# Reading an Interface, One Mutation at a Time: A Minibinder on a Pyridoxamine 5'-Phosphate Oxidase Family Protein

Target, a pyridoxamine 5'-phosphate oxidase family protein from Actinomycetota (possibly one domain of it): MSTERFELPTWESLSLLRSRQVGRMCVVDHGFPVALPINYVVLAADDPCQVVVRTGPQTIVGRSEGPASLEVDHVDEVAREAWSVIVRGTLRHVTGAHGLPDPGPWLDGRHHWMVLTASAVSGRRFVGRPGTDVFSVEWQLKTS

Starting binder, a minibinder of 71 residues: MLIARAYRDPRDPSYLIVDVYYRDGEENYSLEHYKVRADEPMGDIIQRAINIVKFYAKKFDLEGELNVHPH

The two are predicted to dock like this:
């Protein structure tokens, strides 16, 4: 078995991002990068991509504004397949709900609303293969 | 190089997964992927993959040669 890594097109990365409800918000806390699980929802508009989260005001994420990333993934250990999407952007507080969709945090006390505005969205897929393909089709480029 | 590779879906071997991508050195850039039933005629399955690869070759204005490798 071999594993191949693929960079995903933006449209697939966004589709995968919209398919999940929980990710890891990555922020800098006292000079160290930390990643904390959080419920999220993606706003309907794609340019820019924006992600809404709710947290507590005294949590690491709740105290953080500025550069941040949201990472979302799925691992299928049986099939040896995975994907990972990263939303890189700027995290800011929102005063009030302002009609935003509710990410539905699993934990109580998450009254602090924040939005991550993407400057970049990237994705990758990892595919395990059983050793040989059933077939392949190749378009070999001209060298001259 | 543009490539379509087909392998059995490890979650359900009654299907093939076809990955279509562009390879540049060691980097693979996914274009699309899809499933087909493995019990469909293999010639039809391969022809679909050929058509998709030709579509992307035309879309990206890439001159080259088509090679098909049954395994």
């Amino acid at each position: 078995m071999s594993t191949e890594r693929f960079e995903l097109p933006t449209w697939e990365s966004l589709s995968l991002l919209r398919s999940r409800q929980v990710g890891r918000m990555c922020v800098v806390d006292h000079g160290f990068p930390v990643a904390l699980p959080i419920n999220y929802v993606v706003l309907a508009a794609d340019d820019p991509c924006q992600v809404v989260v709710r947290t507590g005001p005294q949590t690491i994420v709740g105290r953080s504004e500025g550069p941040a990333s949201l990472e979302v993934d799925h691992v299928d250990e049986v099939a040896r397949e995975a994907w990972s999407v990263i939303v890189r952007g700027t995290l800011r507080h929102v005063t009030g709900a302002h009609g935003l969709p509710d990410p539905g945090p699993w934990l109580d006390g998450r009254h602090h609303w924040m939005v991550l505005t993407a400057s970049a969205v990237s994705g990758r897929r990892f595919v395990g293969r059983p050793g040989t393909d059933v077939f392949s089709v190749e378009w070999q480029l001209k060298t001259s | 190089m543009l490539i379509a590779r087909a392998y059995r879906d490890p979650r359900d071997p009654s299907y093939l997964i076809v990955d279509v991508y562009y390879r540049d050195g060691e980097e693979n850039y996914s274009l699309e992927h899809y499933k087909v039933r493995a019990d469909e005629p293999m010639g039809d399955i391969i022809q679909r993959a050929i058509n998709i690869v030709k579509f992307y070759a035309k879309k990206f204005d890439l001159e080259g040669e088509l090679n098909v490798h049954p395994h």

The structures and the outcomes below are all computed by a structure prediction model; no assay has measured any of them.

The site has three parts. The first is exposed strand backbone: the binder's strands 1 and 4 hydrogen-bond, backbone to backbone, with target residues between Val134 and Gln140, and its strand 3 does the same with the target's Glu7. The second is a greasy surface, where the binder's helix packs on the target's Phe135, Val137 and Trp139. The third is a charged rim, with the target's Glu4, Glu12, Asp76, Glu81 and Asp133 lying among its Arg5, Arg125 and Arg129.

Each design below is compared with the reference, meaning the best design so far. The starting binder is the first reference.

## 1. Positions 27, 30 and 46

Would p.Glu27Trp, p.Ser30Tyr and p.Ile46Ser together likely compromise the hold of the binder on the target? Yes, severely, according to the prediction, so the reference stays. In the reference, the binder's Glu27 forms a salt bridge with the target's Arg5, Ser30 pairs with Glu7 through its backbone and touches Leu8, and Ile46 on the helix packs on Phe135. In the new design none of the three is placed with confidence. Losing a charge partner and a greasy contact may both hurt, but the trio can't be separated.

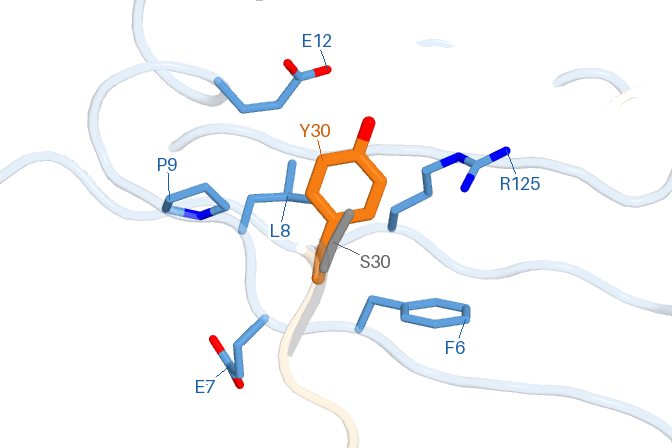
Close-up of p.Ser30Tyr, old side chain gray and new one orange, with the target's Phe6, Glu7, Leu8, Pro9, Glu12 and Arg125 in blue. Throughout, dashed lines are the polar contacts of just the one model drawn; a bond that most other predictions lack is treated as absent in the text.

## 2. Position 68

How would you characterise the impact of p.Val68Leu on the bound state? It is predicted to be essentially unaltered, and the reference stays. Val68 sits on the binder's strand 4 and packs on the target's Val137. Leu68 touches Phe135, Ser136 and Val137, but only lightly. One greasy side chain replaces another, which probably explains the small effect.

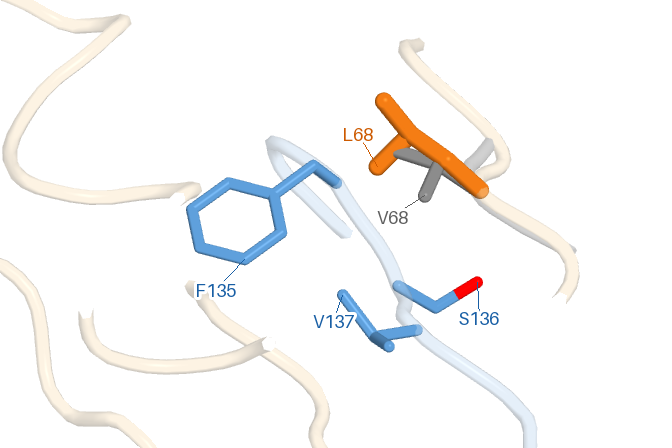
Close-up of p.Val68Leu beside the target's Phe135, Ser136 and Val137.

## 3. Position 33

If you tried p.His33Arg in the binder, what outcome for binding would you anticipate? An improvement, says the prediction, and this design becomes the new reference. On strand 3, His33 hydrogen-bonds to the target's Glu12 and packs on Arg125. Arg33 forms a salt bridge with Glu81 instead and still packs on Arg125, despite the like charge. There is a cost: the binder's Arg11 loses its own bridge to Glu81, and Asp19 loses one to Arg125. A full positive charge probably suits the acidic side of this rim.

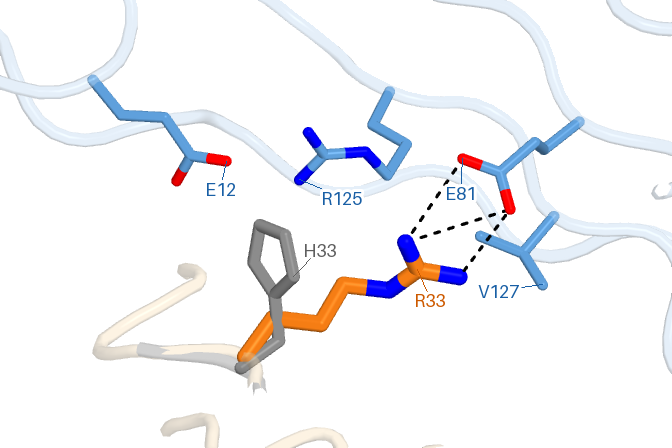
Close-up of p.His33Arg with the target's Glu12, Glu81, Arg125 and Val127.

## 4. Position 33, reversed in charge

hey, p.Arg33Asp: good idea or bad idea for binding? Bad idea; binding is predicted to drop sharply, and the reference keeps Arg33. Asp33 gives up the bridge to the target's Glu81 and lies near Glu12, a like charge. It does gain a salt bridge with Arg125, but that doesn't rescue the design. The likely reason is that a negative side chain meets the target's acids here without balancing them.

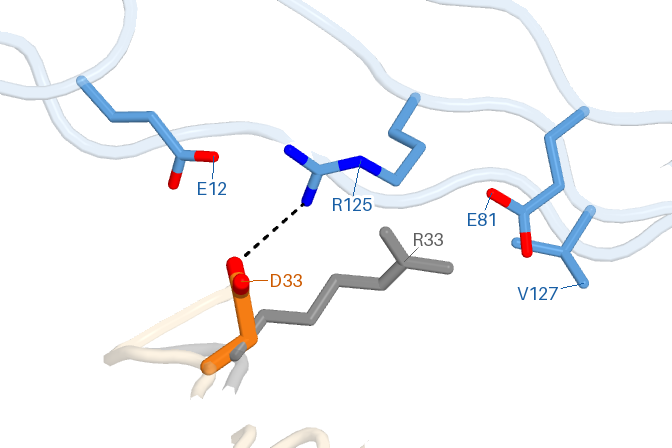
Close-up of p.Arg33Asp with the target's Glu12, Glu81, Arg125 and Val127.

## 5. Position 54

thinking about p.Lys54Leu for the binder. worth it? Not for binding; no real change is predicted, and the reference stands. Lys54, on the helix, only grazes the target's Trp139, whereas Leu54 packs on it properly. That contact looks sensible, grease against an aromatic ring, yet it brings no predicted gain. Perhaps Trp139 is already well covered by the binder's Leu2 and Ala57.

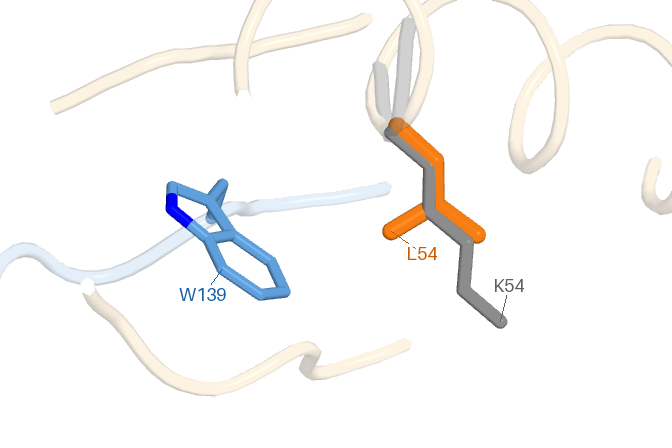
Close-up of p.Lys54Leu against the target's Trp139.

## 6. Positions 2, 16 and 33

Does the set p.Leu2Phe, p.Leu16Met and p.Arg33Pro reduce the binder's affinity for the target? Yes, affinity is predicted to decrease greatly, and the set is dropped. Phe2 keeps both the backbone pairing and the packing on the target's Trp139, and Met16 holds Val134 while adding Phe135. Pro33, by contrast, has no steady contact, so the bridge to Glu81 is gone. That uncharged residue is the likeliest culprit, though this design doesn't isolate it.

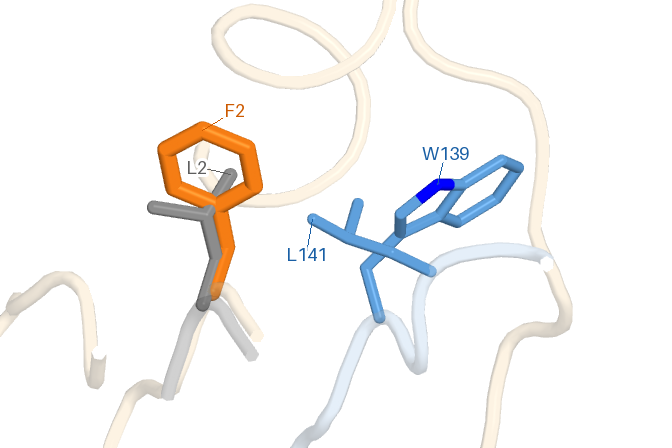
Close-up of p.Leu2Phe with the target's Trp139 and Leu141.

## 7. Positions 65 and 68

Would p.Glu65Asp with p.Val68Ala likely compromise the hold of the binder on the target? Unlikely; the predicted hold stays about the same, and so does the reference. Both residues are on strand 4. Asp65 keeps the backbone pairing with the target's Gln140, while Ala68 merely brushes Ser136 and Val137. The binder's His69 also stops packing on Glu138. Position 65 seems to contribute mainly through its backbone, which the swap leaves in place.

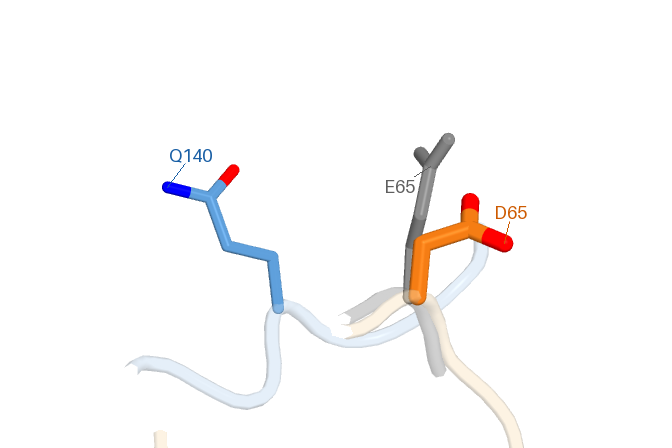
Close-up of p.Glu65Asp beside the target's Gln140.

## 8. Position 7

How would you characterise the impact of p.Tyr7Arg on the bound state? Unaltered, as far as the prediction can tell, and the reference remains. Tyr7, on strand 1, packs on the target's Arg129. Arg7 leaves that contact and forms a salt bridge with Glu81, while the binder's Arg5 also stops packing on Arg129. Since Arg33 already pairs with Glu81, a second positive charge there may add little beyond what is lost.

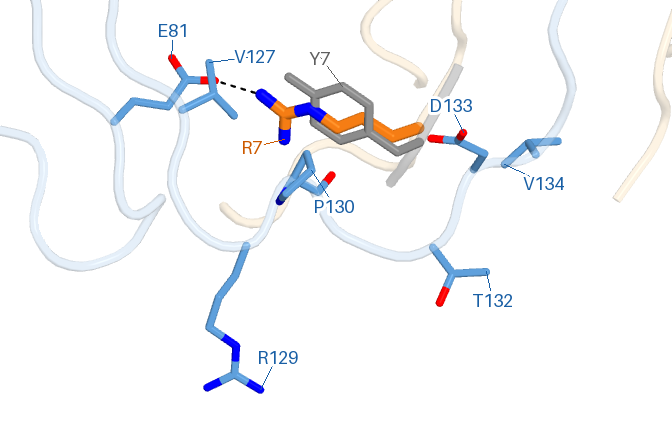
Close-up of p.Tyr7Arg with the target's Glu81, Val127, Arg129, Pro130, Thr132, Asp133 and Val134.

## 9. Position 33, with a longer acid

If you tried p.Arg33Glu in the binder, what outcome for binding would you anticipate? A steep decline, by the prediction, so Arg33 stays in the reference. Glu33 swaps the bridge with the target's Glu81 for one with Arg125, and sits close to the like-charged Glu12. These are the changes seen with Asp33, so the longer acid offers no escape. Negative charge itself appears to be the problem.

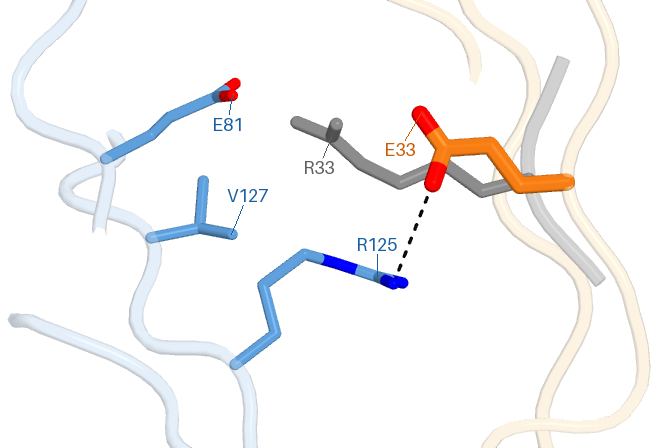
Close-up of p.Arg33Glu with the target's Glu81, Arg125 and Val127.

## 10. Position 63

hey, p.Glu63Asp: good idea or bad idea for binding? Neither, really. Binding is predicted to hold steady, and the reference is kept. Glu63 lies in the loop before strand 4 and pairs with the target's Lys142 through its backbone. Asp63 retains that pairing and also packs on Lys142. Both side chains are acidic, so little of the chemistry changes.

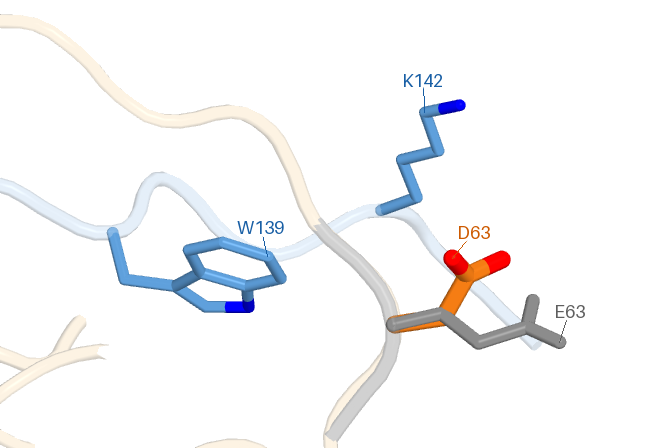
Close-up of p.Glu63Asp with the target's Trp139 and Lys142.

## 11. Positions 2 and 57

thinking about p.Leu2Trp and p.Ala57Val for the binder. worth it? Not for binding; no change is expected, and the reference stands. Trp2 keeps its backbone pairing and packing with the target's Trp139 and reaches Leu141 as well. Val57, on the helix, still packs on Trp139. Meanwhile the binder's Tyr22 lets go of Leu141 and Leu62 loses its backbone bond to Trp139. The gains and losses may simply offset each other.

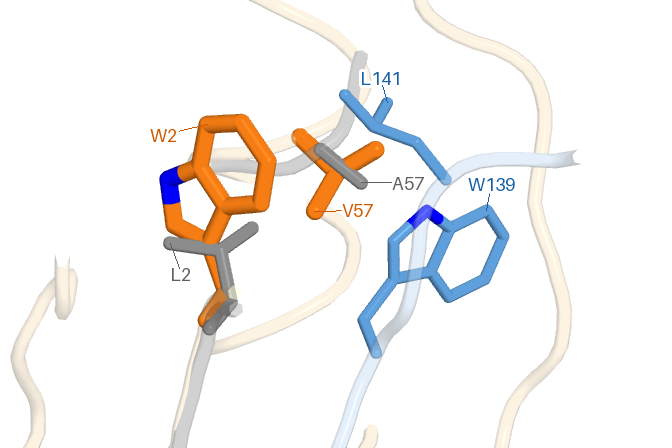
Close-up of p.Leu2Trp and p.Ala57Val around the target's Trp139 and Leu141.

## 12. Positions 21 and 30

Does p.Tyr21Phe with p.Ser30Trp reduce the binder's affinity for the target? No, affinity is predicted to increase, and the pair enters the reference. Phe21, on strand 2, packs on the target's Phe6 just as Tyr21 does. Ser30 touches only Leu8 beyond its backbone pairing with Glu7. Trp30 keeps that pairing, packs on Phe6, Leu8, Pro9 and Arg125, and hydrogen-bonds to Glu12. The broad aromatic surface is a plausible source of the gain, but the two mutations are not tested apart.

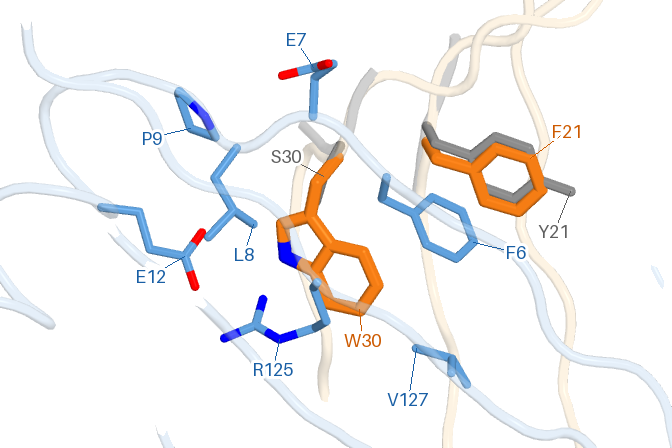
Close-up of p.Ser30Trp and p.Tyr21Phe with the target's Phe6, Glu7, Leu8, Pro9, Glu12, Arg125 and Val127.

## 13. Positions 17, 49 and 65

Would p.Ile17Lys, p.Ala49Ser and p.Glu65Thr together likely compromise the hold of the binder on the target? Unlikely; the hold is predicted to tighten, and all three join the reference. On strand 2, Ile17 has no steady contact, while Lys17 forms a salt bridge with the target's Glu81. Ser49 still packs on Phe135 from the helix, and Thr65 keeps its backbone pairing with Gln140. Trp30 loses its hydrogen bond to Glu12. The new charge pair is the clearest addition, but credit belongs to the set.

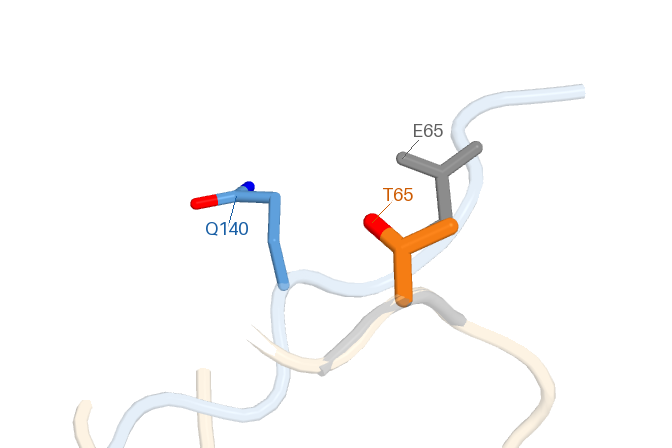
Close-up of p.Glu65Thr beside the target's Gln140.

## 14. Position 49

How would you characterise the impact of p.Ser49Asn on the bound state? It is predicted to be destabilised, so Ser49 stays. Asn49 still packs on the target's Phe135 and adds Val137, which looks like a gain. Elsewhere, the binder's Leu16 loses Val134 and Pro10 loses Ala79, while Trp30 picks up Val127. The contacts don't settle the matter; a bulkier polar group against a greasy patch is one possible reason.

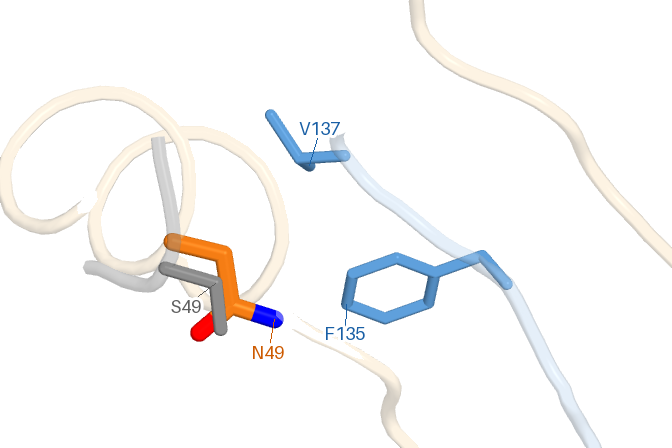
Close-up of p.Ser49Asn with the target's Phe135 and Val137.

## 15. Positions 22 and 64

If you tried p.Tyr22Leu and p.Gly64Leu in the binder, what outcome for binding would you anticipate? A decline, according to the prediction, and the reference is unchanged. Tyr22 packs on the target's Leu141, but Leu22 reaches nothing steadily. On strand 4, Gly64 only skims the target, while Leu64 packs on Trp139, Gln140 and Leu141. At the same time the binder's Leu2 stops packing on Trp139, and Leu62 loses its backbone bond there. The added bulk may disturb its neighbours, though the pair leaves this open.

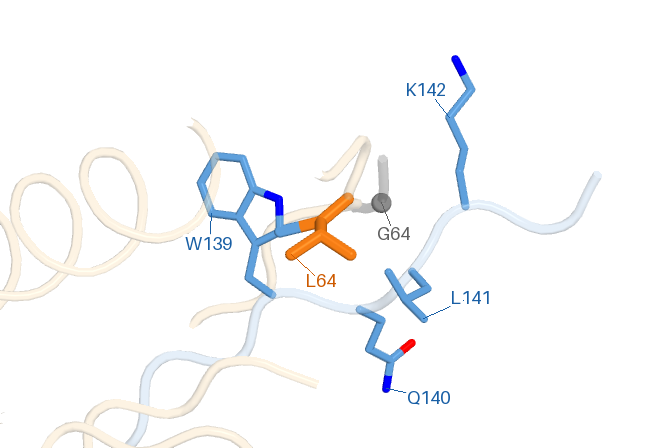
Close-up of p.Gly64Leu with the target's Trp139, Gln140, Leu141 and Lys142.

## 16. Positions 2, 5 and 65

hey, p.Leu2Ile, p.Arg5Lys and p.Thr65Val: good idea or bad idea for binding? Neither, really. Predicted binding holds steady, and the reference stays. Ile2 keeps its backbone pairing with the target's Trp139 but not the packing. Lys5, on strand 1, preserves the salt bridge with Glu4, and Val65 still pairs with Gln140. Each swap is conservative in charge or backbone role, which probably accounts for the result.

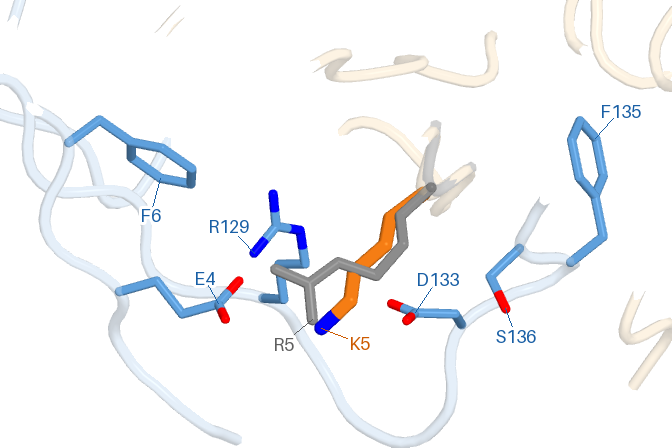
Close-up of p.Arg5Lys with the target's Glu4, Phe6, Arg129, Asp133, Phe135 and Ser136.

## 17. Position 63, in the current reference

thinking about p.Glu63Asp for the binder. worth it? Not for binding; no change is predicted here either, and Glu63 is retained. In this reference Glu63 already packs on the target's Lys142 as well as pairing with its backbone, and Asp63 does both too. With charge and contacts preserved, a flat result is unsurprising.

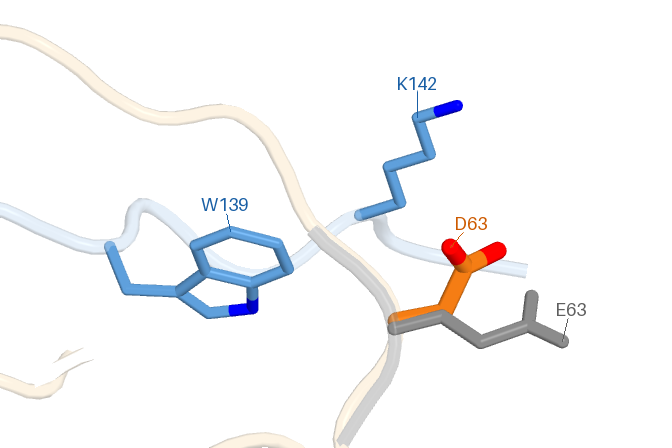
Close-up of p.Glu63Asp, made in the current reference, with the target's Trp139 and Lys142.

## 18. Position 62

Does p.Leu62Trp reduce the binder's affinity for the target? No, affinity is predicted to stay steady, and the reference keeps Leu62. From its loop, Trp62 repeats what Leu62 does: a backbone bond to the target's Trp139 and packing on Leu141. Only the binder's Tyr22 lets go of Leu141. The larger ring seems to find no new partner, which may be why it adds nothing.

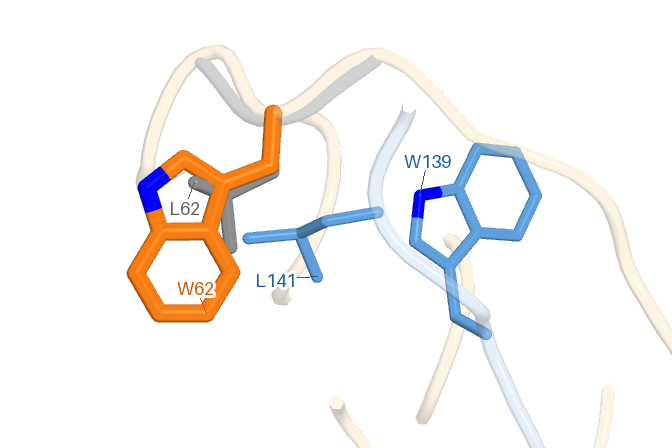
Close-up of p.Leu62Trp with the target's Trp139 and Leu141.

## The final design

The last reference is the best design overall, and is predicted to bind far better than the start. It carries p.Ile17Lys, p.Tyr21Phe, p.Ser30Trp, p.His33Arg, p.Ala49Ser and p.Glu65Thr: MLIARAYRDPRDPSYLKVDVFYRDGEENYWLERYKVRADEPMGDIIQRSINIVKFYAKKFDLEGTLNVHPH

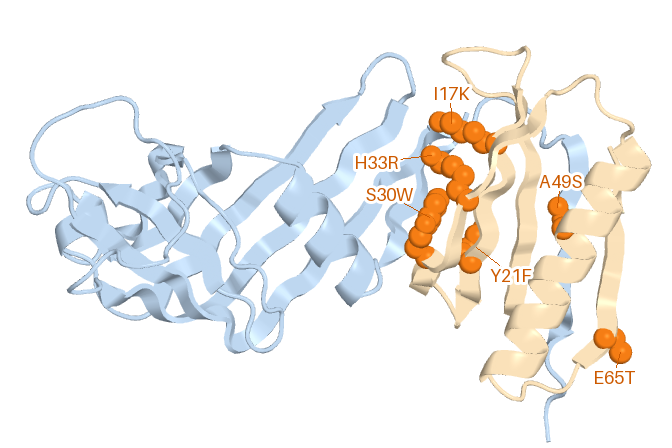
The whole final complex, target pale blue and binder pale orange, with the side chains that differ from the start shown as orange spheres.

## What this target wants from a binder

The predictions favor positive charge facing the target's Glu81. Position 33 gives the firmest lesson: arginine beats histidine, and both acids fail badly when tried alone, even though each finds Arg125. Lysine at position 17 fits the same picture, but it arrives with two other mutations. More positive charge is not always better, since arginine at position 7 also reaches Glu81 and changes nothing.

At position 30, facing the target's Phe6 and Leu8, a broad aromatic looks favorable. Tryptophan appears there in an improved design alongside Phe21, while tyrosine appears in a failed one alongside two other changes, so neither case is clean.

Along the target's strand from Val134 to Gln140, the binder needs strands that keep their backbone pairing. Side chains at positions 2, 65 and 68 can vary with little predicted effect while that pairing holds. On the helix, greasy residues suit Phe135, Val137 and Trp139; a small serine is accepted at position 49, but asparagine is not.

What to avoid, then, is acid at position 33, asparagine at position 49, and the pairing of Leu22 with Leu64. Be wary, too, of counting contacts: Leu54, Trp2 and Leu64 all gain some, and none of their designs is predicted to improve.